The target is an ABC transporter related protein from Pseudonocardiaceae.

Target sequence: MVSTVSGARLPVATGVVRAALKTGALVRLSQVTKQFGDEVVLRGAGFRVRPGELVGVVGARGAGKTVLASVAAALLPPDEGQVRLFGRDPWEDCGFARSGVGLVPDRVPVADRLSCFDVLVCCALRSGAARGEAEREAGVLLAACELGDVAHVQAAECTTGQQVLLRLAAALLGGRALLVLDDPFAGVDGWESEVVRAVLREFAAAGGGVLCTARDRAALEDWCDTHLALRSGSLSAAPRAFR

Starting minibinder sequence: MTEEEFYKKTQKLYRALLKNGDKFPKNEIKKLQYLQGAFYFINFGFKITKKEEKKIQKVINSLFKELKKKGLLDQ

Co-folded model of the target and the binder:
């Protein structure tokens, strides 16, 4: 079934998702500890993201959100504990390929005059797509992320929110099973934030999993399935709102 | 190599990929994928070791050498 968010199809790595249904998680962290020098950033962190699940992690600046996202995305190895990504240990499995994970980092410097369209075509070509398919996928994702009006605008000239949406579009290229977003709502207006949420909801509806960090609980409420709080490197269930 | 030099060189390689499309050598695309991983690591704010820095430099140099040999780099 083709996704209809903004009339565009979202690519999902359905084979990877199907395999994860058998193991019960796209990613699982168990008792993960991460330290840099004397600073312990993650302290026995554990959680999972299931197929179709939107997991939100709220934490103040410095709570460890970026490190958590990096470990979950297999960008950074844990010092202790285990990571299982698509049922495999990404650091012990020599043939492990991280291609099923899409990443949206907190910030990415823009060092070139590439248009939004060219950024996406480049990402698709780098993933092995043929030129025609790269251009077609770029067009689909620009539409899905509400970037059609700025397709040929230099990425560096876009608003903060448009740049977040462009990074999300880039993360979706080539089909993913897991999206990991690090604080994507910071400095993004309400409309652009709702586009991010709508794209993530559609990705999850197609069976993908989402891990999304944020500084503000309000950014995560009412659309995530599971809410976690990250405080001084420790994860717990997020407190429920009171009347 | 500085972070600025890394970004400038990778942008030139990305422009070569855009220009050449399917003519871009498949084995060299794998090197670009490696560089994208390094790009994410640095942009998440993590420091790379001197050993990793040298490996990144060798990969970049190999890409430039091969692309120049095949006439796939502009100036």
């Amino acid at each position: 079934m083709v996704s209809t968010v903004s009339g565009a199809r979202l690519p999902v790595a359905t084979g990877v998702v199907r395999a994860a249904l058998k193991t019960g998680a796209l990613v699982r962290l168990s008792q993960v500890t991460k330290q840099f020098g004397d600073e312990v950033v993650l302290r026995g962190a554990g959680f999972r993201v299931r197929p179709g699940e939107l997991v939100g992690v709220v934490g103040a600046r410095g709570a460890g959100k970026t490190v958590l996202a990096s470990v979950a995305a297999a960008l950074l190895p844990p010092d202790e504990g285990q990571v299982r990504l698509f049922g495999r240990d990404p650091w012990e499995d020599c043939g492990f390929a991280r291609s099923g994970v899409g990443l949206v980092p907190d910030r990415v410097p823009v060092a070139d005059r590439l248009s939004c369209f060219d950024v996406l075509v480049c990402c698709a070509l780098r993933s092995g797509a043929a030129r025609g398919e790269a251009e077609r996928e770029a067009g689909v994702l620009l539409a899905a992320c509400e970037l059609g009006d700025v397709a040929h605008v230099q990425a560096a000239e876009c608003t903060t929110g448009q740049q977040v949406l462009l990074r999300l579009a880039a993360a979706l290229l080539g089909g993913r099973a897991l999206l990991v977003l690090d604080d994507p709502f910071a400095g993004v207006d309400g409309w652009e934030s709702e586009v991010v949420r709508a794209v993530l909801r559609e990705f999850a509806a197609a069976g993908g999993g989402v891990l999304c960090t944020a500084r503000d609980r309000a950014a995560l409420e009412d659309w995530c399935d599971t809410h976690l709080a990250l405080r001084s490197g420790s994860l717990s269930a997020a407190p429920r709102a009171f009347r | 190599m500085t972070e600025e030099e890394f970004y400038k060189k990778t942008q030139k390689l990305y422009r070569a990929l855009l220009k050449n499309g399917d003519k871009f050598p498949k084995n060299e695309i794998k090197k670009l994928q490696y560089l994208q991983g390094a790009f994410y690591f640095i942009n998440f704010g993590f420091k790379i070791t001197k050993k990793e820095e040298k490996k990144i430099q060798k990969v970049i140099n190999s890409l430039f050498k091969e692309l120049k040999k095949k006439g796939l780099l502009d100036q």

All structures and outcomes here are computed predictions, and none has been tested by experiment.

## Mutant 1

Note re binder substitutions L18→V and D22→M: predicted affinity falls far below that of the starting design, which remains the incumbent. Binder L18, in helix 1, rests against target L114, D118, V121 and C122, while binder D22 hydrogen-bonds to the backbone of target R131. Valine has less reach, and methionine is a poor hydrogen-bond partner. Either could matter, but the mutant has no reliable pose to inspect.

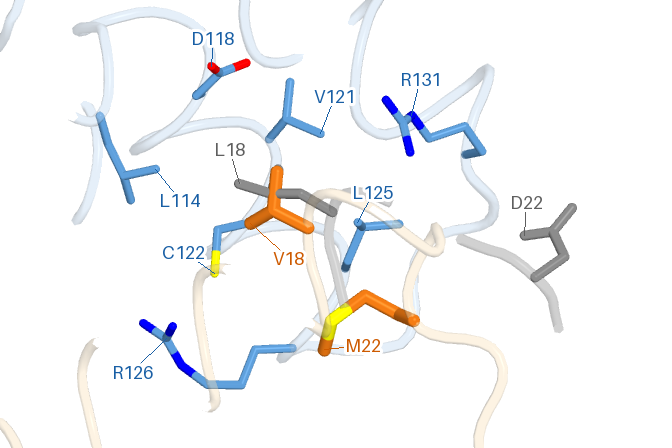
L18→V and D22→M, overlaid on the incumbent's pose near target L114, V121, C122 and R131, with old side chains gray, new ones orange and target residues blue. Here and below, any dashes link polar atoms that lie close in one sampled model; the description keeps to bonds found in a majority of the models.

## Mutant 2

The L18→K, Y40→M mutant is compared with the incumbent. Its predicted binding is far worse, and its placement is uncertain. Lysine would bring a charge into the largely nonpolar patch around binder L18, a plausible cost even with target D118 nearby. Methionine replaces a helix 2 ring that lies against target L75 and L103.

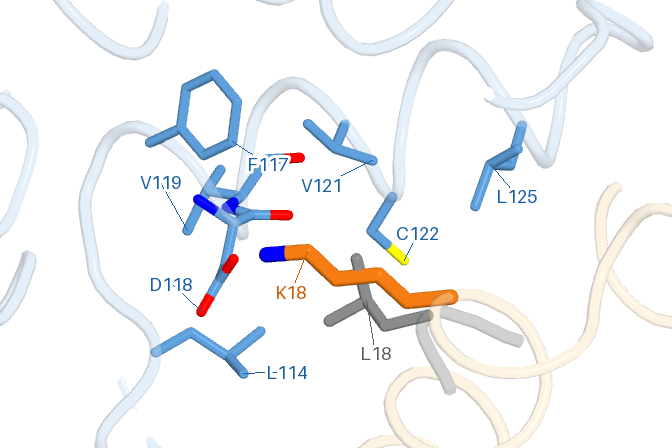
L18→K on the incumbent's pose, beside target L114, D118, V121 and C122.

## Mutant 3

Judged against the incumbent, the G21→A, F46→I mutant's modelled hold on the target is far looser. Binder G21 only grazes target L125 and R131, whereas the binder's loop residue F46 nestles among target F36, V67, S70 and L76. A branched isoleucine may fit that site poorly, though no dependable complex emerges to confirm it.

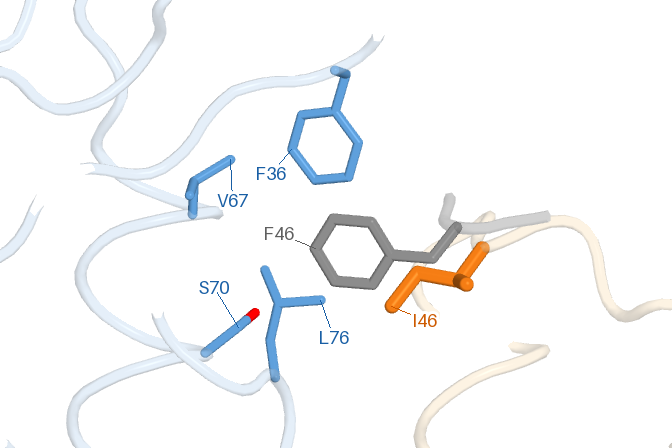
F46→I on the incumbent's pose, among target F36, V67, S70 and L76.

## Mutant 4

Note re Y14→I, L18→W and Q33→Y: computed affinity drops sharply. In the incumbent, binder Y14 leans on target C122 and R126, and binder Q33 hydrogen-bonds to that arginine's backbone. Both are replaced, and tryptophan may be too bulky for the leucine's site. The mutant cannot be placed with confidence, so the cause stays open.

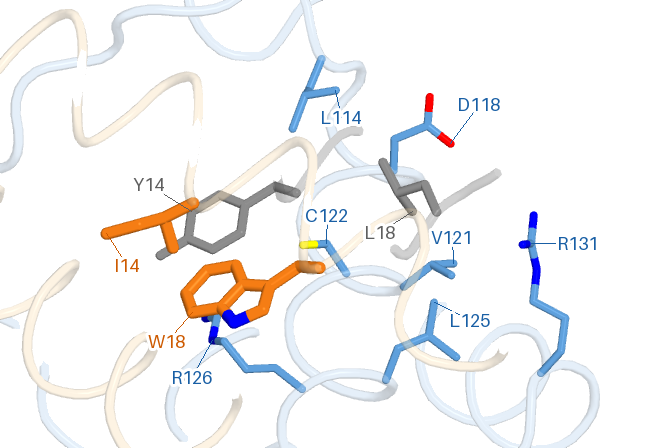
L18→W and Y14→I on the incumbent's pose, near target L114, V121, C122 and R126.

## Mutant 5

The D22→Q, Q33→H, F44→L mutant is weighed against the incumbent. Its binding is predicted to be much worse, with no trustworthy pose. The first two substitutions alter side chains that hydrogen-bond to the target's backbone. The third removes a ring lying across target T66, S70, L75 and P105, a surface that leucine probably covers less fully.

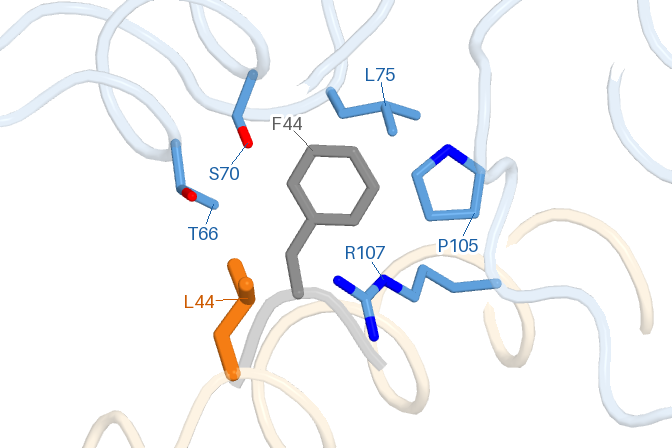
F44→L with target T66, S70, L75 and P105.

## Mutant 6

Relative to the incumbent, the L18→H, K19→Q mutant's predicted grip is much looser. Binder K19 hardly reaches target R131, so suspicion falls more on placing a polar histidine against target L114 and V121. This is an inference from the old contacts, since the new arrangement is unresolved.

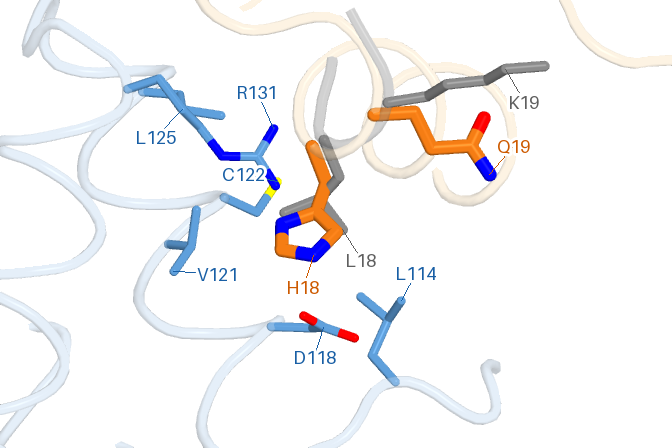
L18→H and K19→Q on the incumbent's pose, near target L114, V121, C122 and R131.

## Mutant 7

Note re R15→N, L17→I and Y40→F: expected affinity weakens greatly, and no convincing complex forms in the model. Neutral asparagine cannot keep the salt bridge from binder R15 to target D112. Isoleucine changes the shape presented to target L125 and R126, and phenylalanine drops the tyrosine hydroxyl. Those two changes look conservative, but neither is tested alone.

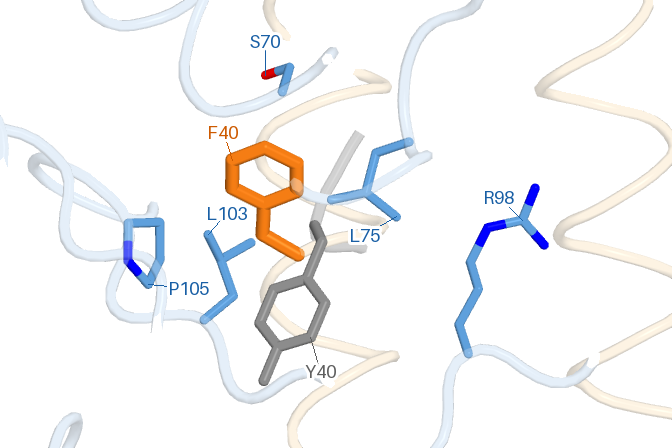
Y40→F with target L75, R98, L103 and P105.

## Mutant 8

The L17→F, K19→D, Y40→G mutant is set against the incumbent. Its computed binding is far worse, and its position on the target is unclear. Phenylalanine may crowd target L125 and R126, while aspartate reverses a charge at the edge of the interface. Glycine leaves no side chain to meet target L103 and could also destabilize the binder's helix 2.

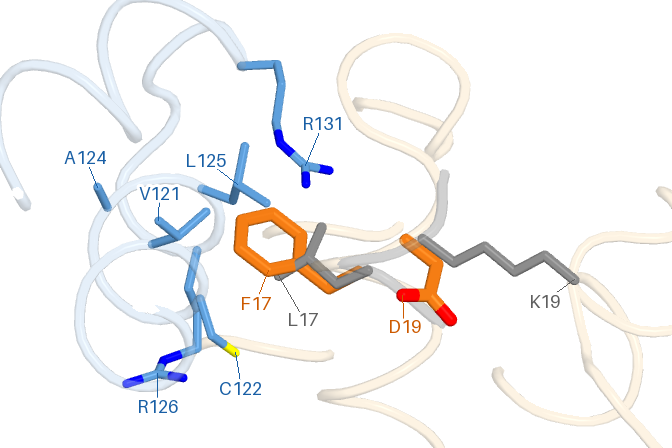
L17→F and K19→D on the incumbent's pose, near target L125, R126 and R131.

## Mutant 9

Judged against the incumbent, the L18→A, F41→Y mutant's hold is predicted to be far looser. Alanine is probably too short to fill the space between target L114, V121 and C122. Tyrosine adds a hydroxyl to a ring that sits against target L75 and L76. Without a credible pose, neither effect can be checked.

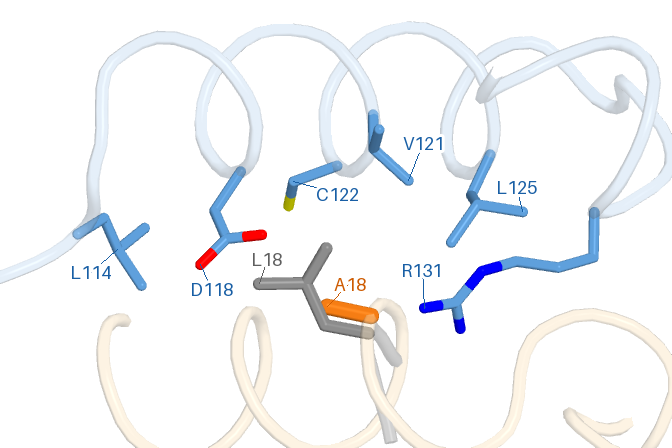
L18→A on the incumbent's pose, facing target L114, D118, V121 and C122.

## Mutant 10

Note re L17→A, F41→S and F44→L: modelled affinity falls steeply, and the starting design is still the incumbent. Each substitution shrinks a hydrophobic side chain, trimming the surface offered to target L125 on one side and target L75, L76 and P105 on the other. That combined loss may explain why no well-defined pose is found.

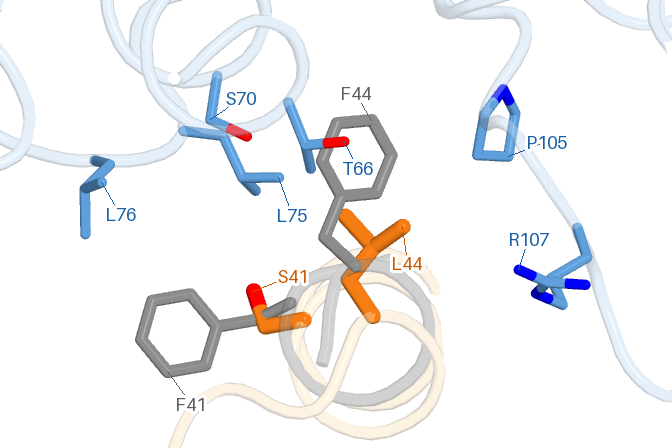
F44→L and F41→S on the incumbent's pose, near target T66, L75, L76 and P105.

## Mutant 11

The Y40→D, F46→H mutant is compared with the incumbent. Its predicted binding is far better, and both substitutions are carried forward.

Binder H46 gives up the phenylalanine's contacts with target F36 and V67, but stays against target S70 and L76 and adds a hydrogen bond to S70. Histidine seems to suit this site by being both flat and polar. Binder D40 lets go of target L75 and keeps L103, so an aromatic ring is evidently dispensable there. Nearby, binder N43 now meets target P105, and binder F44 reaches target V104. The gain belongs to the pair, as neither substitution is isolated.

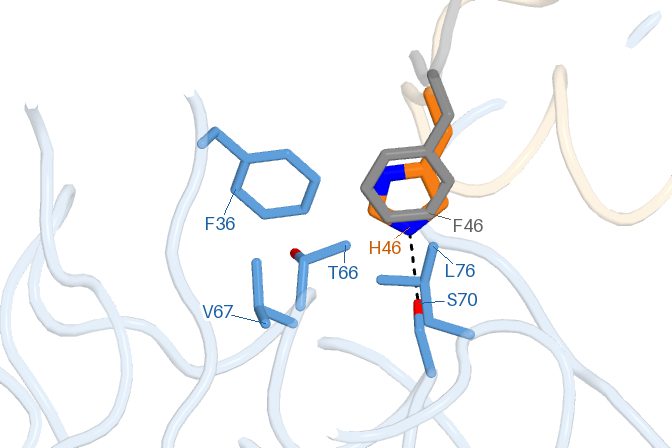
F46→H among target F36, V67, S70 and L76.

## Mutant 12

Beside the new incumbent, the Y7→F, L18→F mutant's computed hold is looser, so it is set aside. Binder Y7 touches target P109 and A111 and hydrogen-bonds to the A111 backbone; without the hydroxyl, F7 keeps only P109. Binder F18 retains most of the leucine's contacts but loses target L114. Elsewhere, binder L32 leaves target R126. A hydrogen bond gained from binder Q11 to the target V110 backbone and a salt bridge from binder R15 to target D112 apparently do not compensate.

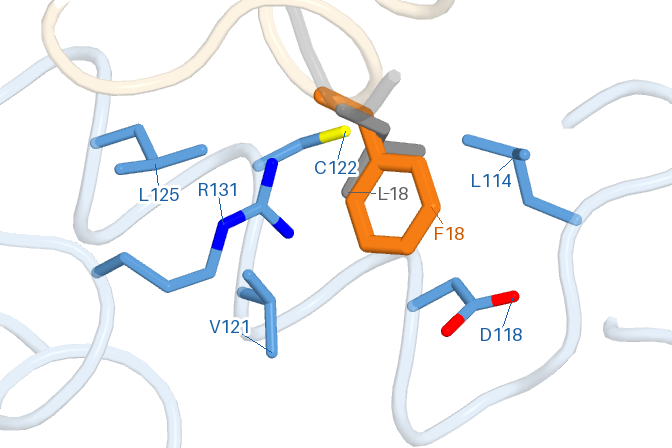
L18→F with target L114, D118, V121 and C122.

## Mutant 13

Note re L17→E and N43→W: predicted affinity is greatly weakened. The local contacts do not explain this. Binder E17 stays on target L125 and forms a salt bridge and a hydrogen bond with target R126, while binder W43 spreads from target P105 onto V108 and P109. The cost may lie with the neighbours, since binder Y14, L18 and Q36 lose their packing against target C122, L114 and R126, respectively.

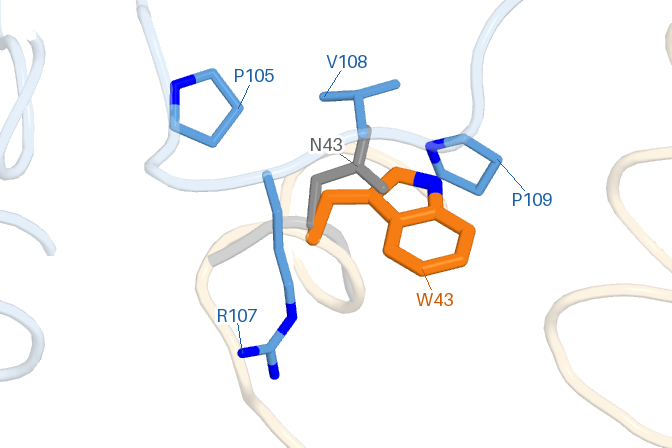
N43→W beside target P105, R107, V108 and P109.

## Mutant 14

The L17→R, L18→H, H46→Q mutant is assessed against the incumbent. Its modelled binding is far worse, with no reliable placement. Arginine would put a positive charge beside target R126, and together with histidine it strips helix 1 of its adjacent interface leucines. Glutamine might still hydrogen-bond to target S70, but has no ring to lay against target L76.

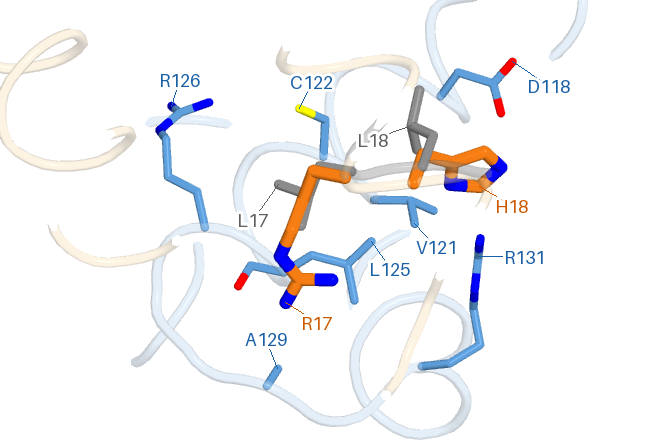
L18→H and L17→R on the incumbent's pose, near target V121, C122, L125 and R126.

## Mutant 15

Judged against the incumbent, the Y14→D, G21→A, F41→I mutant's predicted hold is firmer, and it becomes the incumbent with all three substitutions.

Binder D14 keeps contact with target C122 and makes a salt bridge to target R126, where tyrosine only packed. The new methyl of binder A21 reaches target L125 and may also steady helix 1. These gains appear to outweigh the losses. Binder I41 merely brushes target L75, binder D22 loses its hydrogen bond to target R131, and binder I29 and Q36 no longer press against target R126. G21→A also appears in mutant 3, which suggests that F46→I or the different background accounts for that result.

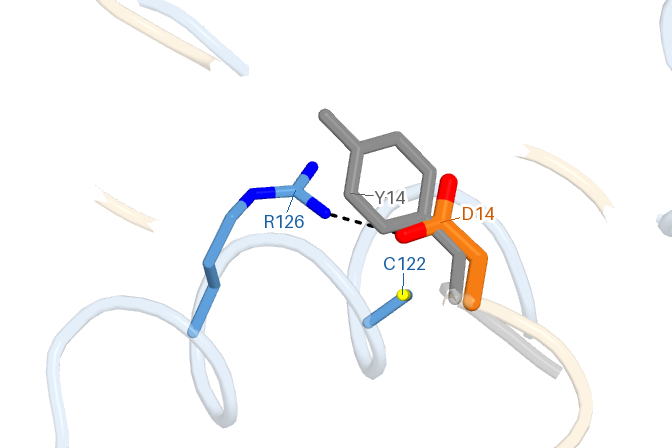
Y14→D with target C122 and R126.

## Mutant 16

Note re E3→N and L17→A: computed affinity weakens, and the incumbent stays. Binder E3 forms a salt bridge with target R107, whereas N3 finds no lasting partner. Binder A17 scarcely reaches target L125 and loses R126. New contacts from binder R15, A21 and I29 to target L114, R131 and R126, respectively, seem insufficient to replace the lost charge pair and leucine packing.

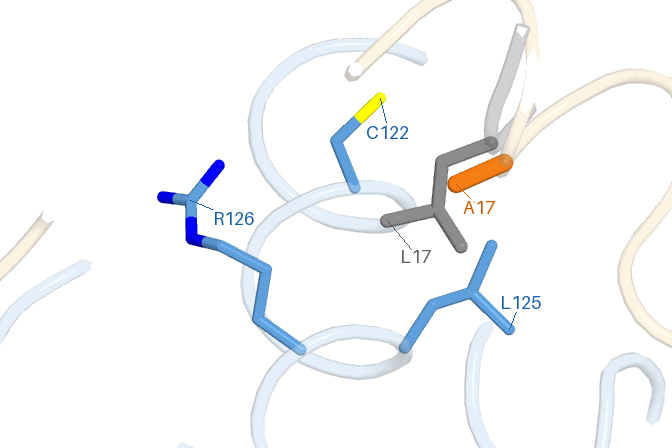
L17→A beside target C122, L125 and R126.

## Mutant 17

The F44→A, H46→I mutant is weighed against the incumbent. Its binding is predicted to be worse, and neither substitution is kept. Binder F44 spans target T66, L75, L103, V104 and P105, while alanine only skims T66. Binder I46 lies against target F36, T66, V67 and L76 but cannot hydrogen-bond to S70. Binder N43 also loses target P105, although binder Q11 gains target A111. The extra nonpolar contact at the loop apparently does not repay the missing ring and hydrogen bond.

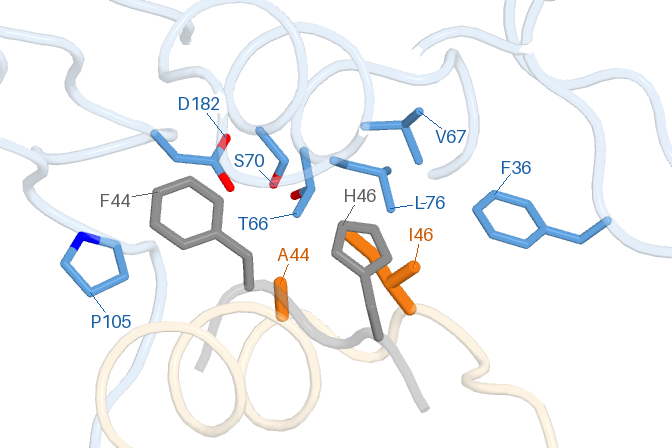
F44→A and H46→I among target F36, T66, V67, S70, L76 and P105.

## Overall best design

The best design is mutant 15, carrying Y14→D, G21→A, Y40→D, F41→I and F46→H. It is predicted to bind far better than the start, and its interface is modelled with confidence.

Final sequence: MTEEEFYKKTQKLDRALLKNADKFPKNEIKKLQYLQGAFDIINFGHKITKKEEKKIQKVINSLFKELKKKGLLDQ

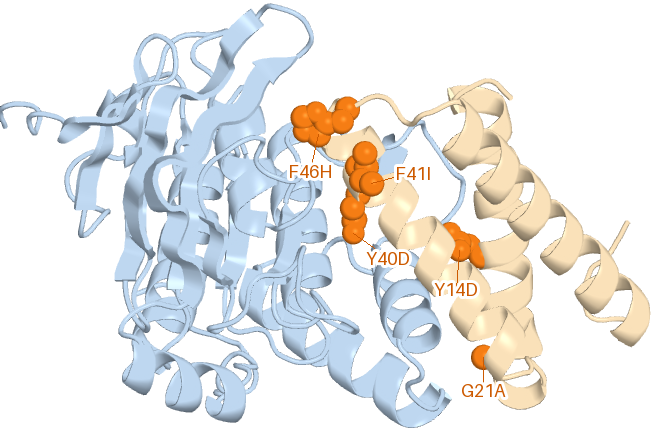
The whole final complex, with the target pale blue, the binder pale orange and side chains that differ from the start as orange spheres.

## What this target wants from a binder

Every mutant combines substitutions, so preferences at single positions are inferences.

On binder helix 1, the predictions favor leucines at 17 and 18, covering target L114, V121, C122 and L125, with alanine at 21 beside them. Every mutant that replaces either leucine fares worse. Complementary charges surround this patch: binder E3 pairs with target R107, binder D14 with target R126, and binder R15 with target D112. Binder Y7 rests on target P109.

On helix 2 and the following loop, the predictions favor a broad aromatic side chain at 44 among polar neighbours. In the final model, binder D40 touches target L103 and forms a salt bridge with target R98, binder N43 meets target P105, and binder H46 hydrogen-bonds to target S70. Binder Q33 and Q36 supply hydrogen bonds to target R126. Positions 14, 40 and 41 of the binder need not be aromatic.

The predictions argue against resizing or adding polarity at binder 17 and 18, shrinking F44, removing the charge at 3 or 15, and trading H46 for a side chain that lacks its polar ring.